The target was a BACK domain-containing protein from Sauria: MKERSKNQVKLSGLSPTILESLVIYAYTSEIQITKRNVQSLLQAADLLQFAPVKKACERFLIRHLDVDNCLGMHSFAEHHVCSELEKESRRILLSRFDEVWAQEEFLEISSKKLQFILSRKNLGLWKEGAAVEPIVKWIAYDVEKRIECIYDLLRPSWLEGSSPLKKFLEPP

The starting design was a 73-residue minibinder: MKKYTKEELKEIRRERALKSPEFWEFIIDGIVDYLKNPKKREKYLRKAKKITKVSEEKKEFLEAIEKRLEKAL

A model of the two together, with the target as the first chain:
Amino acid sequence: MKERSKNQVKLSGLSPTILESLVIYAYTSEIQITKRNVQSLLQAADLLQFAPVKKACERFLIRHLDVDNCLGMHSFAEHHVCSELEKESRRILLSRFDEVWAQEEFLEISSKKLQFILSRKNLGLWKEGAAVEPIVKWIAYDVEKRIECIYDLLRPSWLEGSSPLKKFLEPP
Amino acid sequence: MKKYTKEELKEIRRERALKSPEFWEFIIDGIVDYLKNPKKREKYLRKAKKITKVSEEKKEFLEAIEKRLEKAL
């Protein structure tokens, strides 16, 4: 059972259980959203254009946002064009960034995502120059692949105040 | 009298930093501090062993980290 079910889900990207739930929803207008199924259900609803289910899943995810999942949820929301989830996950990500970059999930983000985060003006909840530490930590996780990213990550706004890097960025 | 736009000044400052040996030493020092943690160092070394092909400039940078790390431990 699991072998056959697993193979079919891998190829289609949709599980029989999720598809069954959407079929039942189509007849009953009822659907159970849980922490275990919400992401798969949202993906399926998005693909199959079940807009009310997609929206309900989005609201469920918003209610469960916290520091330990907001990075992943922000990326998920961008991928599925969930504007409210994107907005709320972004708010937590930026307002509590000092807690977010301590998460292991932070080390897995792309350079584009880190650039997005570090370019936000409302990231200023932490001390001036505090952006250096998360950048160095992120690079150290995979130096060979990430050291070239410093070219794009180095921005004057992160170096205002008492940053150790300020001396390298002073005017000539 | 020489005047630069805001954008020109930003790029001048960025280029200065990227060409500065002191800037890169600062970056290396930060990476070495992070790798003083044995768990993080183990992950780094595991990834480094999988690297079979690197540019010469990356090779020099990685070697500088390794030399500094040996001294710090």
């Amino acid at each position: 059972m699991k072998e056959r079910s697993k193979n079919q889900v891998k190829l289609s990207g949709l599980s029989p259980t999720i598809l069954e739930s959407l079929v039942i929803y189509a007849y009953t207008s009822e659907i159970q959203i849980t922490k275990r199924n919400v992401q798969s259900l949202l993906q399926a609803a998005d693909l199959l254009q079940f807009a009310p289910v997609k929206k309900a899943c989005e609201r469920f995810l918003i209610r469960h946002l916290d520091v330990d999942n907001c990075l992943g949820m922000h990326s998920f929301a961008e991928h599925h064009v969930c504007s409210e989830l994107e907005k709320e996950s972004r708010r937590i990500l930026l307002s509590r960034f000092d807690e977010v970059w301590a998460q292991e999930e932070f080390l897995e983000i792309s350079s584009k995502k880190l650039q997005f985060i570090l370019s936000r003006k409302n990231l200023g909840l932490w001390k001036e120059g505090a952006a250096v530490e998360p950048i160095v930590k992120w690079i150290a996780y995979d130096v060979e692949k990430r050291i070239e990213c410093i070219y794009d990550l180095l921005r004057p706004s992160w170096l205002e105040g008492s940053s150790p890097l300020k001396k390298f960025l002073e005017p000539p | 009298m020489k005047k630069y736009t805001k954008e020109e000044l930003k790029e001048i400052r960025r280029e200065r930093a990227l060409k500065s040996p002191e800037f890169w030493e600062f970056i290396i020092d930060g990476i070495v501090d992070y790798l003083k943690n044995p768990k993080k160092r183990e992950k780094y070394l595991r990834k480094a062993k999988k690297i079979t092909k690197v540019s010469e400039e990356k090779k020099e940078f990685l070697e500088a980290i390794e030399k500094r790390l040996e001294k710090a431990l």

The site was mostly helical. It offered a hydrophobic patch around the target's I150, L154, L165 and F168, a nonpolar stretch at A140 and V143, and the acidic E144 and E148. Every structure and binding effect you will meet here came from prediction, not from the bench.

## A17K and F23H

Against the target, A17K with F23H made for a far worse predicted binder. The binder's A17 had touched the target's F168, while F23 lay among I150, L154, L165 and F168. Polar side chains probably suited this greasy patch poorly, but the mutant could not be placed reliably.

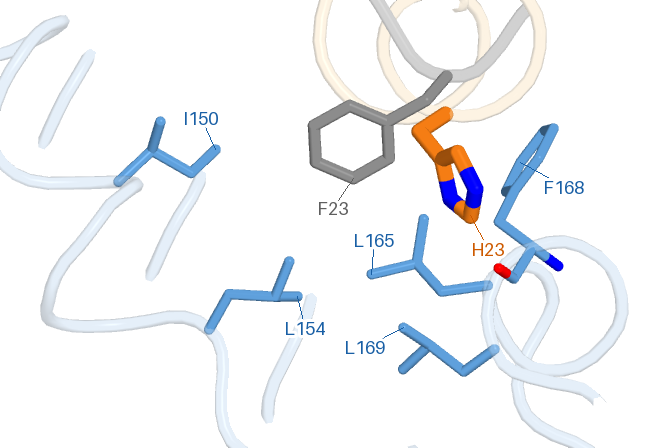
F23H overlaid on the earlier pose near I150, L154, L165 and F168, with the old side chain gray, the new one orange and target residues blue. Each close-up shows one of several predicted models, with close polar atoms joined by dashes; only those that persist from model to model count as bonds in the text.

## K58N

Predicted binding strength for K58N was far below that of the working design, our best so far. In the binder's fourth helix, K58 had formed salt bridges with the target's E144 and E148 and hydrogen-bonded to the E144 backbone. Short, neutral asparagine presumably lacked both the reach and the charge, though its pose was uncertain.

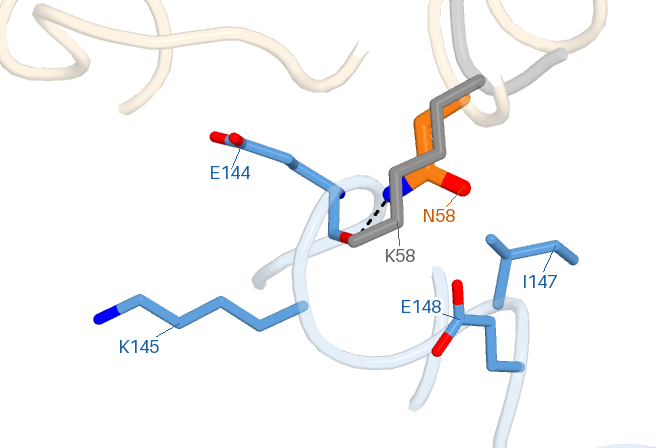
K58N beside the target's E144 and E148.

## E22L and F26E

After E22L and F26E, modelled binding dropped sharply. In the binder's second helix, E22 had rested on the target's F168, and F26 on V132, P164 and L165. A charge among those nonpolar residues was a plausible culprit, but no dependable pose emerged and the swaps came together.

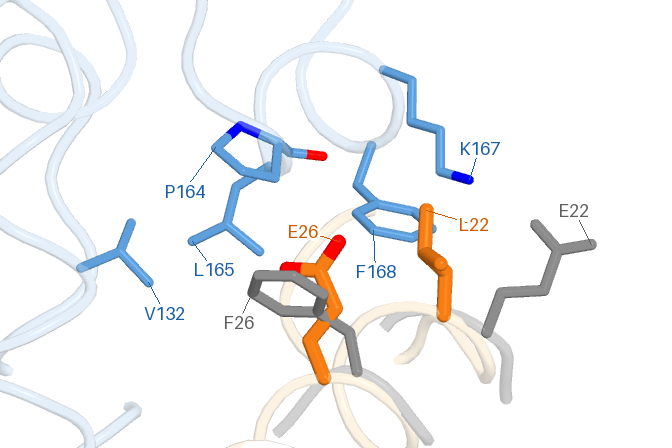
F26E and E22L overlaid on the earlier pose near the target's V132, L165 and F168.

## K47L and K58Y

Next came K47L with K58Y, and predicted affinity fell steeply. The binder's K47, in the third helix, had hydrogen-bonded to the backbone of the target's Y141. Leucine could not do that, nor could tyrosine replace K58's salt bridges. Either loss might explain why the complex became uncertain.

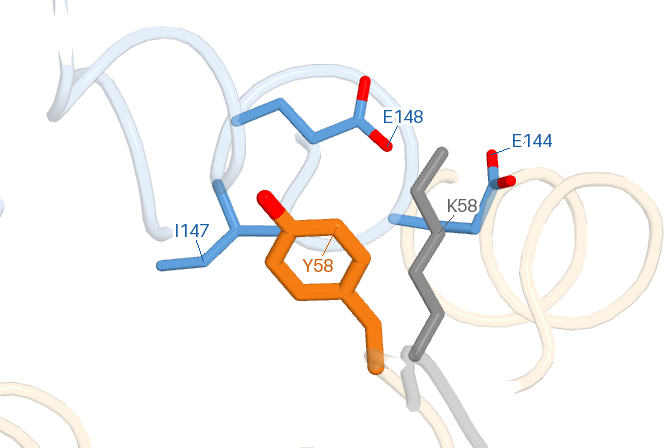
K58Y overlaid on the earlier pose near the target's E144 and E148.

## F23E

With F23E, the binder was expected to hold the target far less tightly. This swap stood alone, so it told us that position 23 mattered. No trustworthy pose remained, probably because a carboxylate was costly to bury where the ring had met the target's L154, L165 and F168.

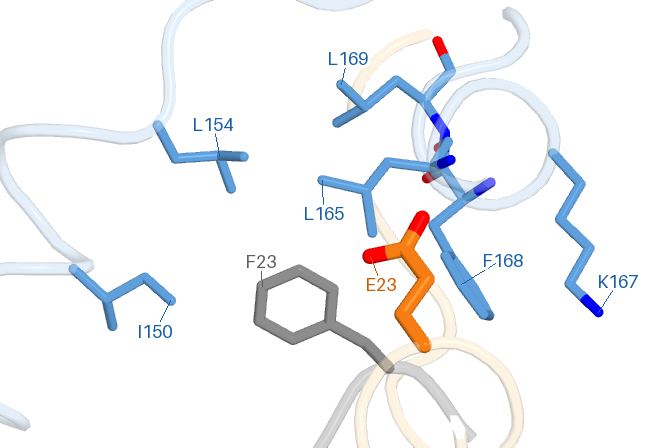
F23E overlaid on the earlier pose among the target's I150, L154, L165 and F168.

## K47Y and I65L

K47Y with I65L made for a much poorer binder in the prediction. Tyrosine removed the amine that had reached the target's Y141 backbone, and leucine reshaped a fourth-helix side chain that had leaned on V143. Without a credible pose, neither could be singled out.

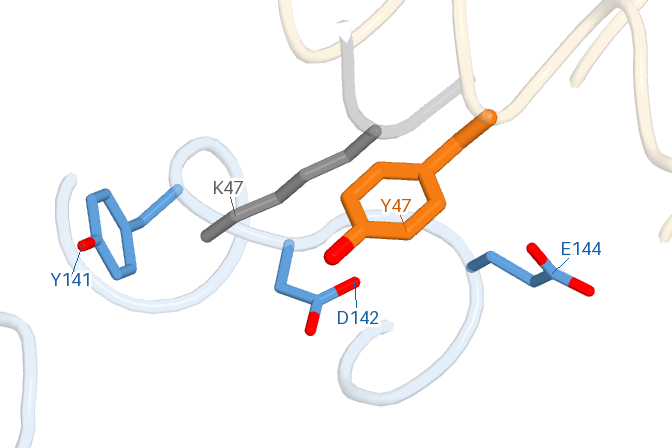
K47Y near the target's Y141 and D142.

## F26M and K47Y

Computed binding for F26M with K47Y was far weaker than for the working design. Methionine replaced the ring against the target's V132, P164 and L165, and the placement was again unreliable. Every mutant lacking the binder's K47 had fared badly, which cast suspicion on that loss, although it never came alone.

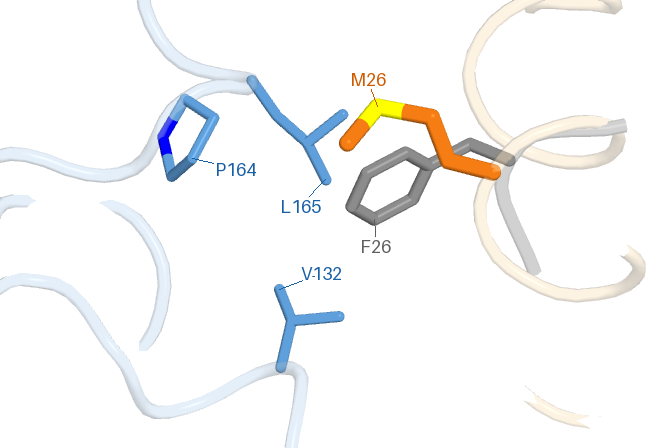
F26M near the target's V132, P164 and L165.

## I31L

After I31L, predicted binding was greatly reduced. The binder's I31, in the second helix, had sat against the target's A140 and V143. Leucine is just as greasy but branches differently, so shape may have mattered, though there was no reliable pose to confirm it.

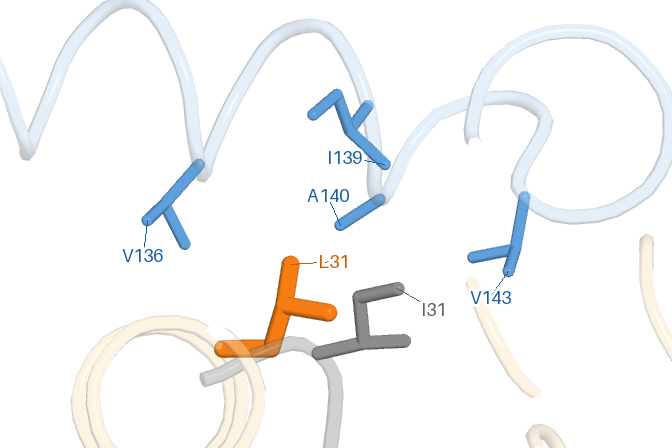
I31L near the target's A140 and V143.

## F23E and K58L

F23E arrived with K58L, and modelled affinity plunged, leaving the pose in doubt. The pair removed both the ring in the target's hydrophobic patch and the charge facing E144 and E148. Since F23E had been damaging alone, we learned little about leucine at 58.

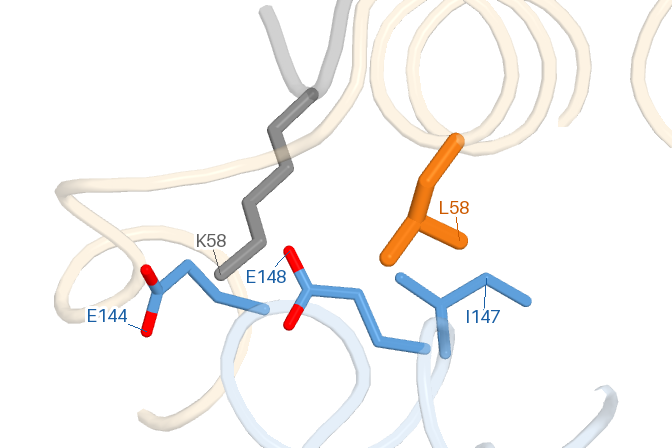
K58L overlaid on the earlier pose near the target's E144 and E148.

## K40L

With K40L, the binder was predicted to grip more tightly, and this mutant became the working design. In the third helix, K40 had made no lasting target contact, and leucine only grazed the target's L107. Elsewhere, the binder's K43 met Y141, K47 formed a salt bridge with D142, and Y34 traded A140 for V136, while R13 and R16 lost hydrogen bonds to the L169 and E170 backbones. The gain may therefore have come from a resettled interface.

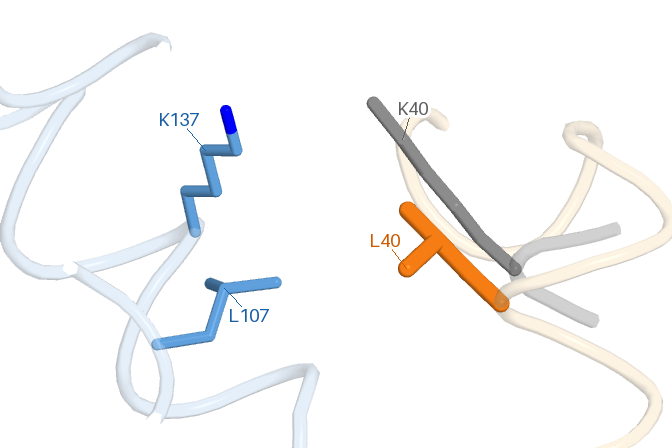
K40L near the target's L107 and K137.

## L18I and F23M

L18I with F23M made for a far weaker predicted binder. The binder's L18, in the first helix, had touched the target's Y151, and F23 had still occupied the hydrophobic patch. Both replacements were nonpolar, hinting that greasiness without the original shape was insufficient, but the mutant could not be positioned with any certainty.

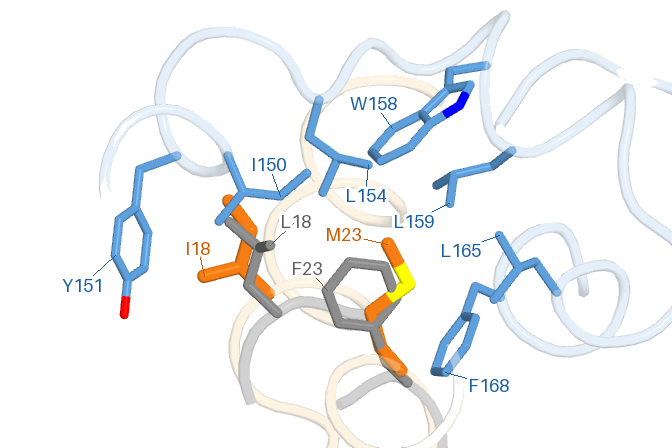
F23M and L18I near the target's Y151, L154, L165 and F168.

## K10D and A17I

Predicted binding strength for K10D with A17I exceeded that of the working design, so both were kept. In the first helix, the binder's A17 had merely brushed the target's L159 and F168, whereas isoleucine nestled against L154, L159, F168 and L169. D10 touched P156 as lysine had, while R14 lost that contact. Better filling of the patch was the likelier explanation, though it was not isolated.

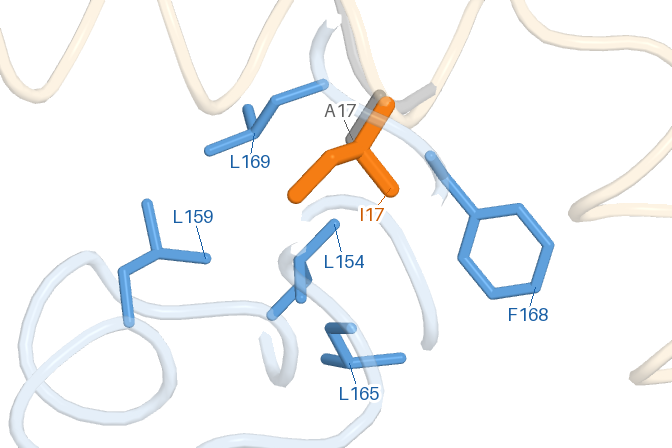
A17I among the target's L154, L159, F168 and L169.

## L18M and F26M

After L18M and F26M, computed binding was about unchanged, and neither was kept. The binder's M18 held the target's Y151 and traded L154 for I150. M26 retained L165 but gave up V132 and F168. Methionine at 26 was thus tolerable here, suggesting that the earlier trouble lay with K47Y or with that earlier background.

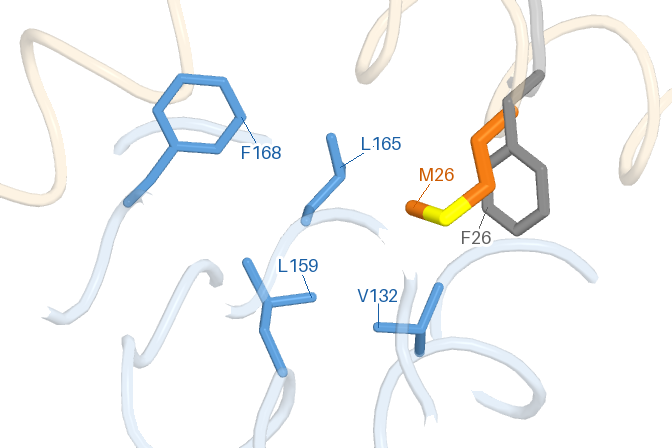
F26M near the target's V132, L165 and F168.

## V54L

Then came V54L, and predicted affinity held roughly steady, so the working design stood. In a binder loop, valine had rested against the target's E144, which leucine only skimmed. Elsewhere, the binder's E22 exchanged its F168 contact for a salt bridge with K167, and L9 reached P172. A larger greasy group apparently offered little beside a glutamate.

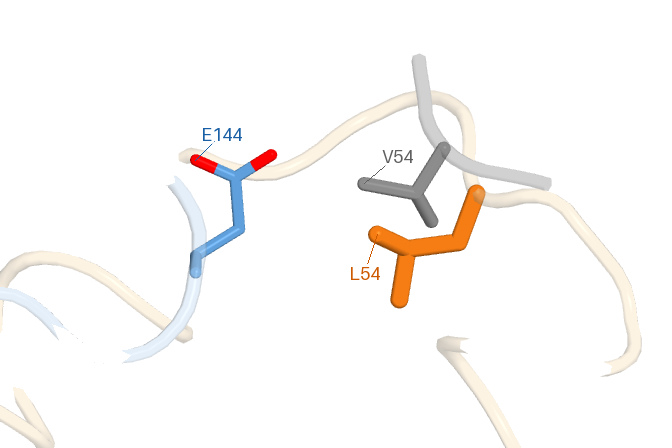
V54L beside the target's E144.

## E22R and K43R

With E22R and K43R, the binder was expected to bind more strongly, and both were carried forward. Its R22 kept the contact with the target's F168 and added hydrogen bonds to the K167 and E170 backbones. R43 gave up lysine's salt bridge with E104 but hydrogen-bonded to the Y141 backbone, which K47 released. Arginine's long reach and hydrogen-bond donors plausibly suited those carbonyls, even as the binder's D10 came near the like-charged E160 and its F61 and I65 left V143.

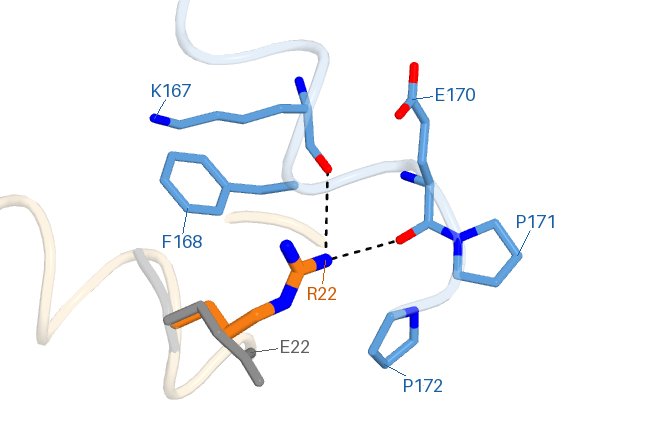
E22R near the target's K167, F168 and E170.

## R13F and Y34K

R13F with Y34K made for a better predicted binder, and both joined the working design. The binder's R13 had lain against the target's L159 and L169, while phenylalanine reached L154, P156, L159 and L165. Y34 had touched V136 and K137, while lysine kept K137 and formed a salt bridge with E133. Elsewhere, the binder's K39 paired with E104, and both K6's salt bridge and D10's unfavorable approach to E160 disappeared. Either swap could have supplied the gain.

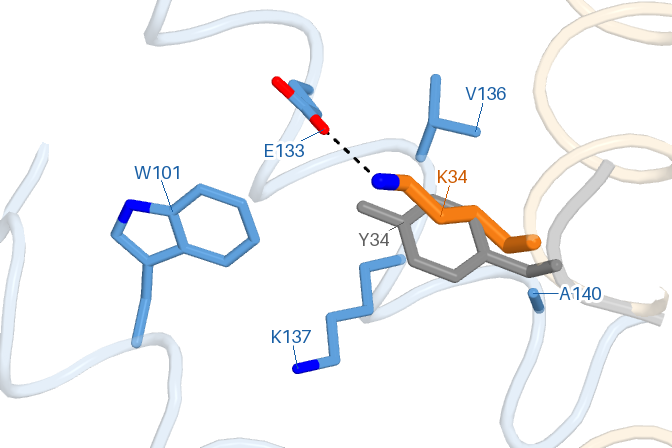
Y34K near the target's E133, V136 and K137.

## What the predictions favored

The best design carried K10D, R13F, A17I, E22R, Y34K, K40L and K43R, and was predicted to bind far better than the start, with a confidently modelled interface: MKKYTKEELDEIFRERILKSPRFWEFIIDGIVDKLKNPKLRERYLRKAKKITKVSEEKKEFLEAIEKRLEKAL

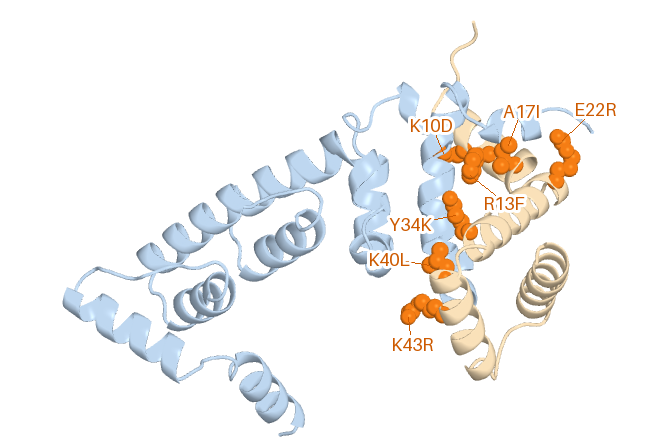
The final complex, with the target pale blue, the binder pale orange and side chains changed from the start as orange spheres.

So what did this target want? The predictions favored bulky nonpolar side chains at binder positions 13, 17 and 23, covering the target's L154, L159, L165 and F168. Isoleucine at 31 suited A140 and V143, while 18 and 26 accepted methionine together and 54 accepted leucine, without gain.

Around that core, they favored positive side chains: the binder's K58 facing E144 and E148, K47 facing D142 and K34 facing E133, with arginines at 22 and 43 reaching the target's backbone. Leucine at 40 helped, probably indirectly.

They argued against a charge at 23, against losing the lysine at 58, and even against leucine at 31. Polar swaps at 17 and 26 and replacements of K47 also looked unpromising, but those were only ever tried in pairs, so hold that advice more loosely.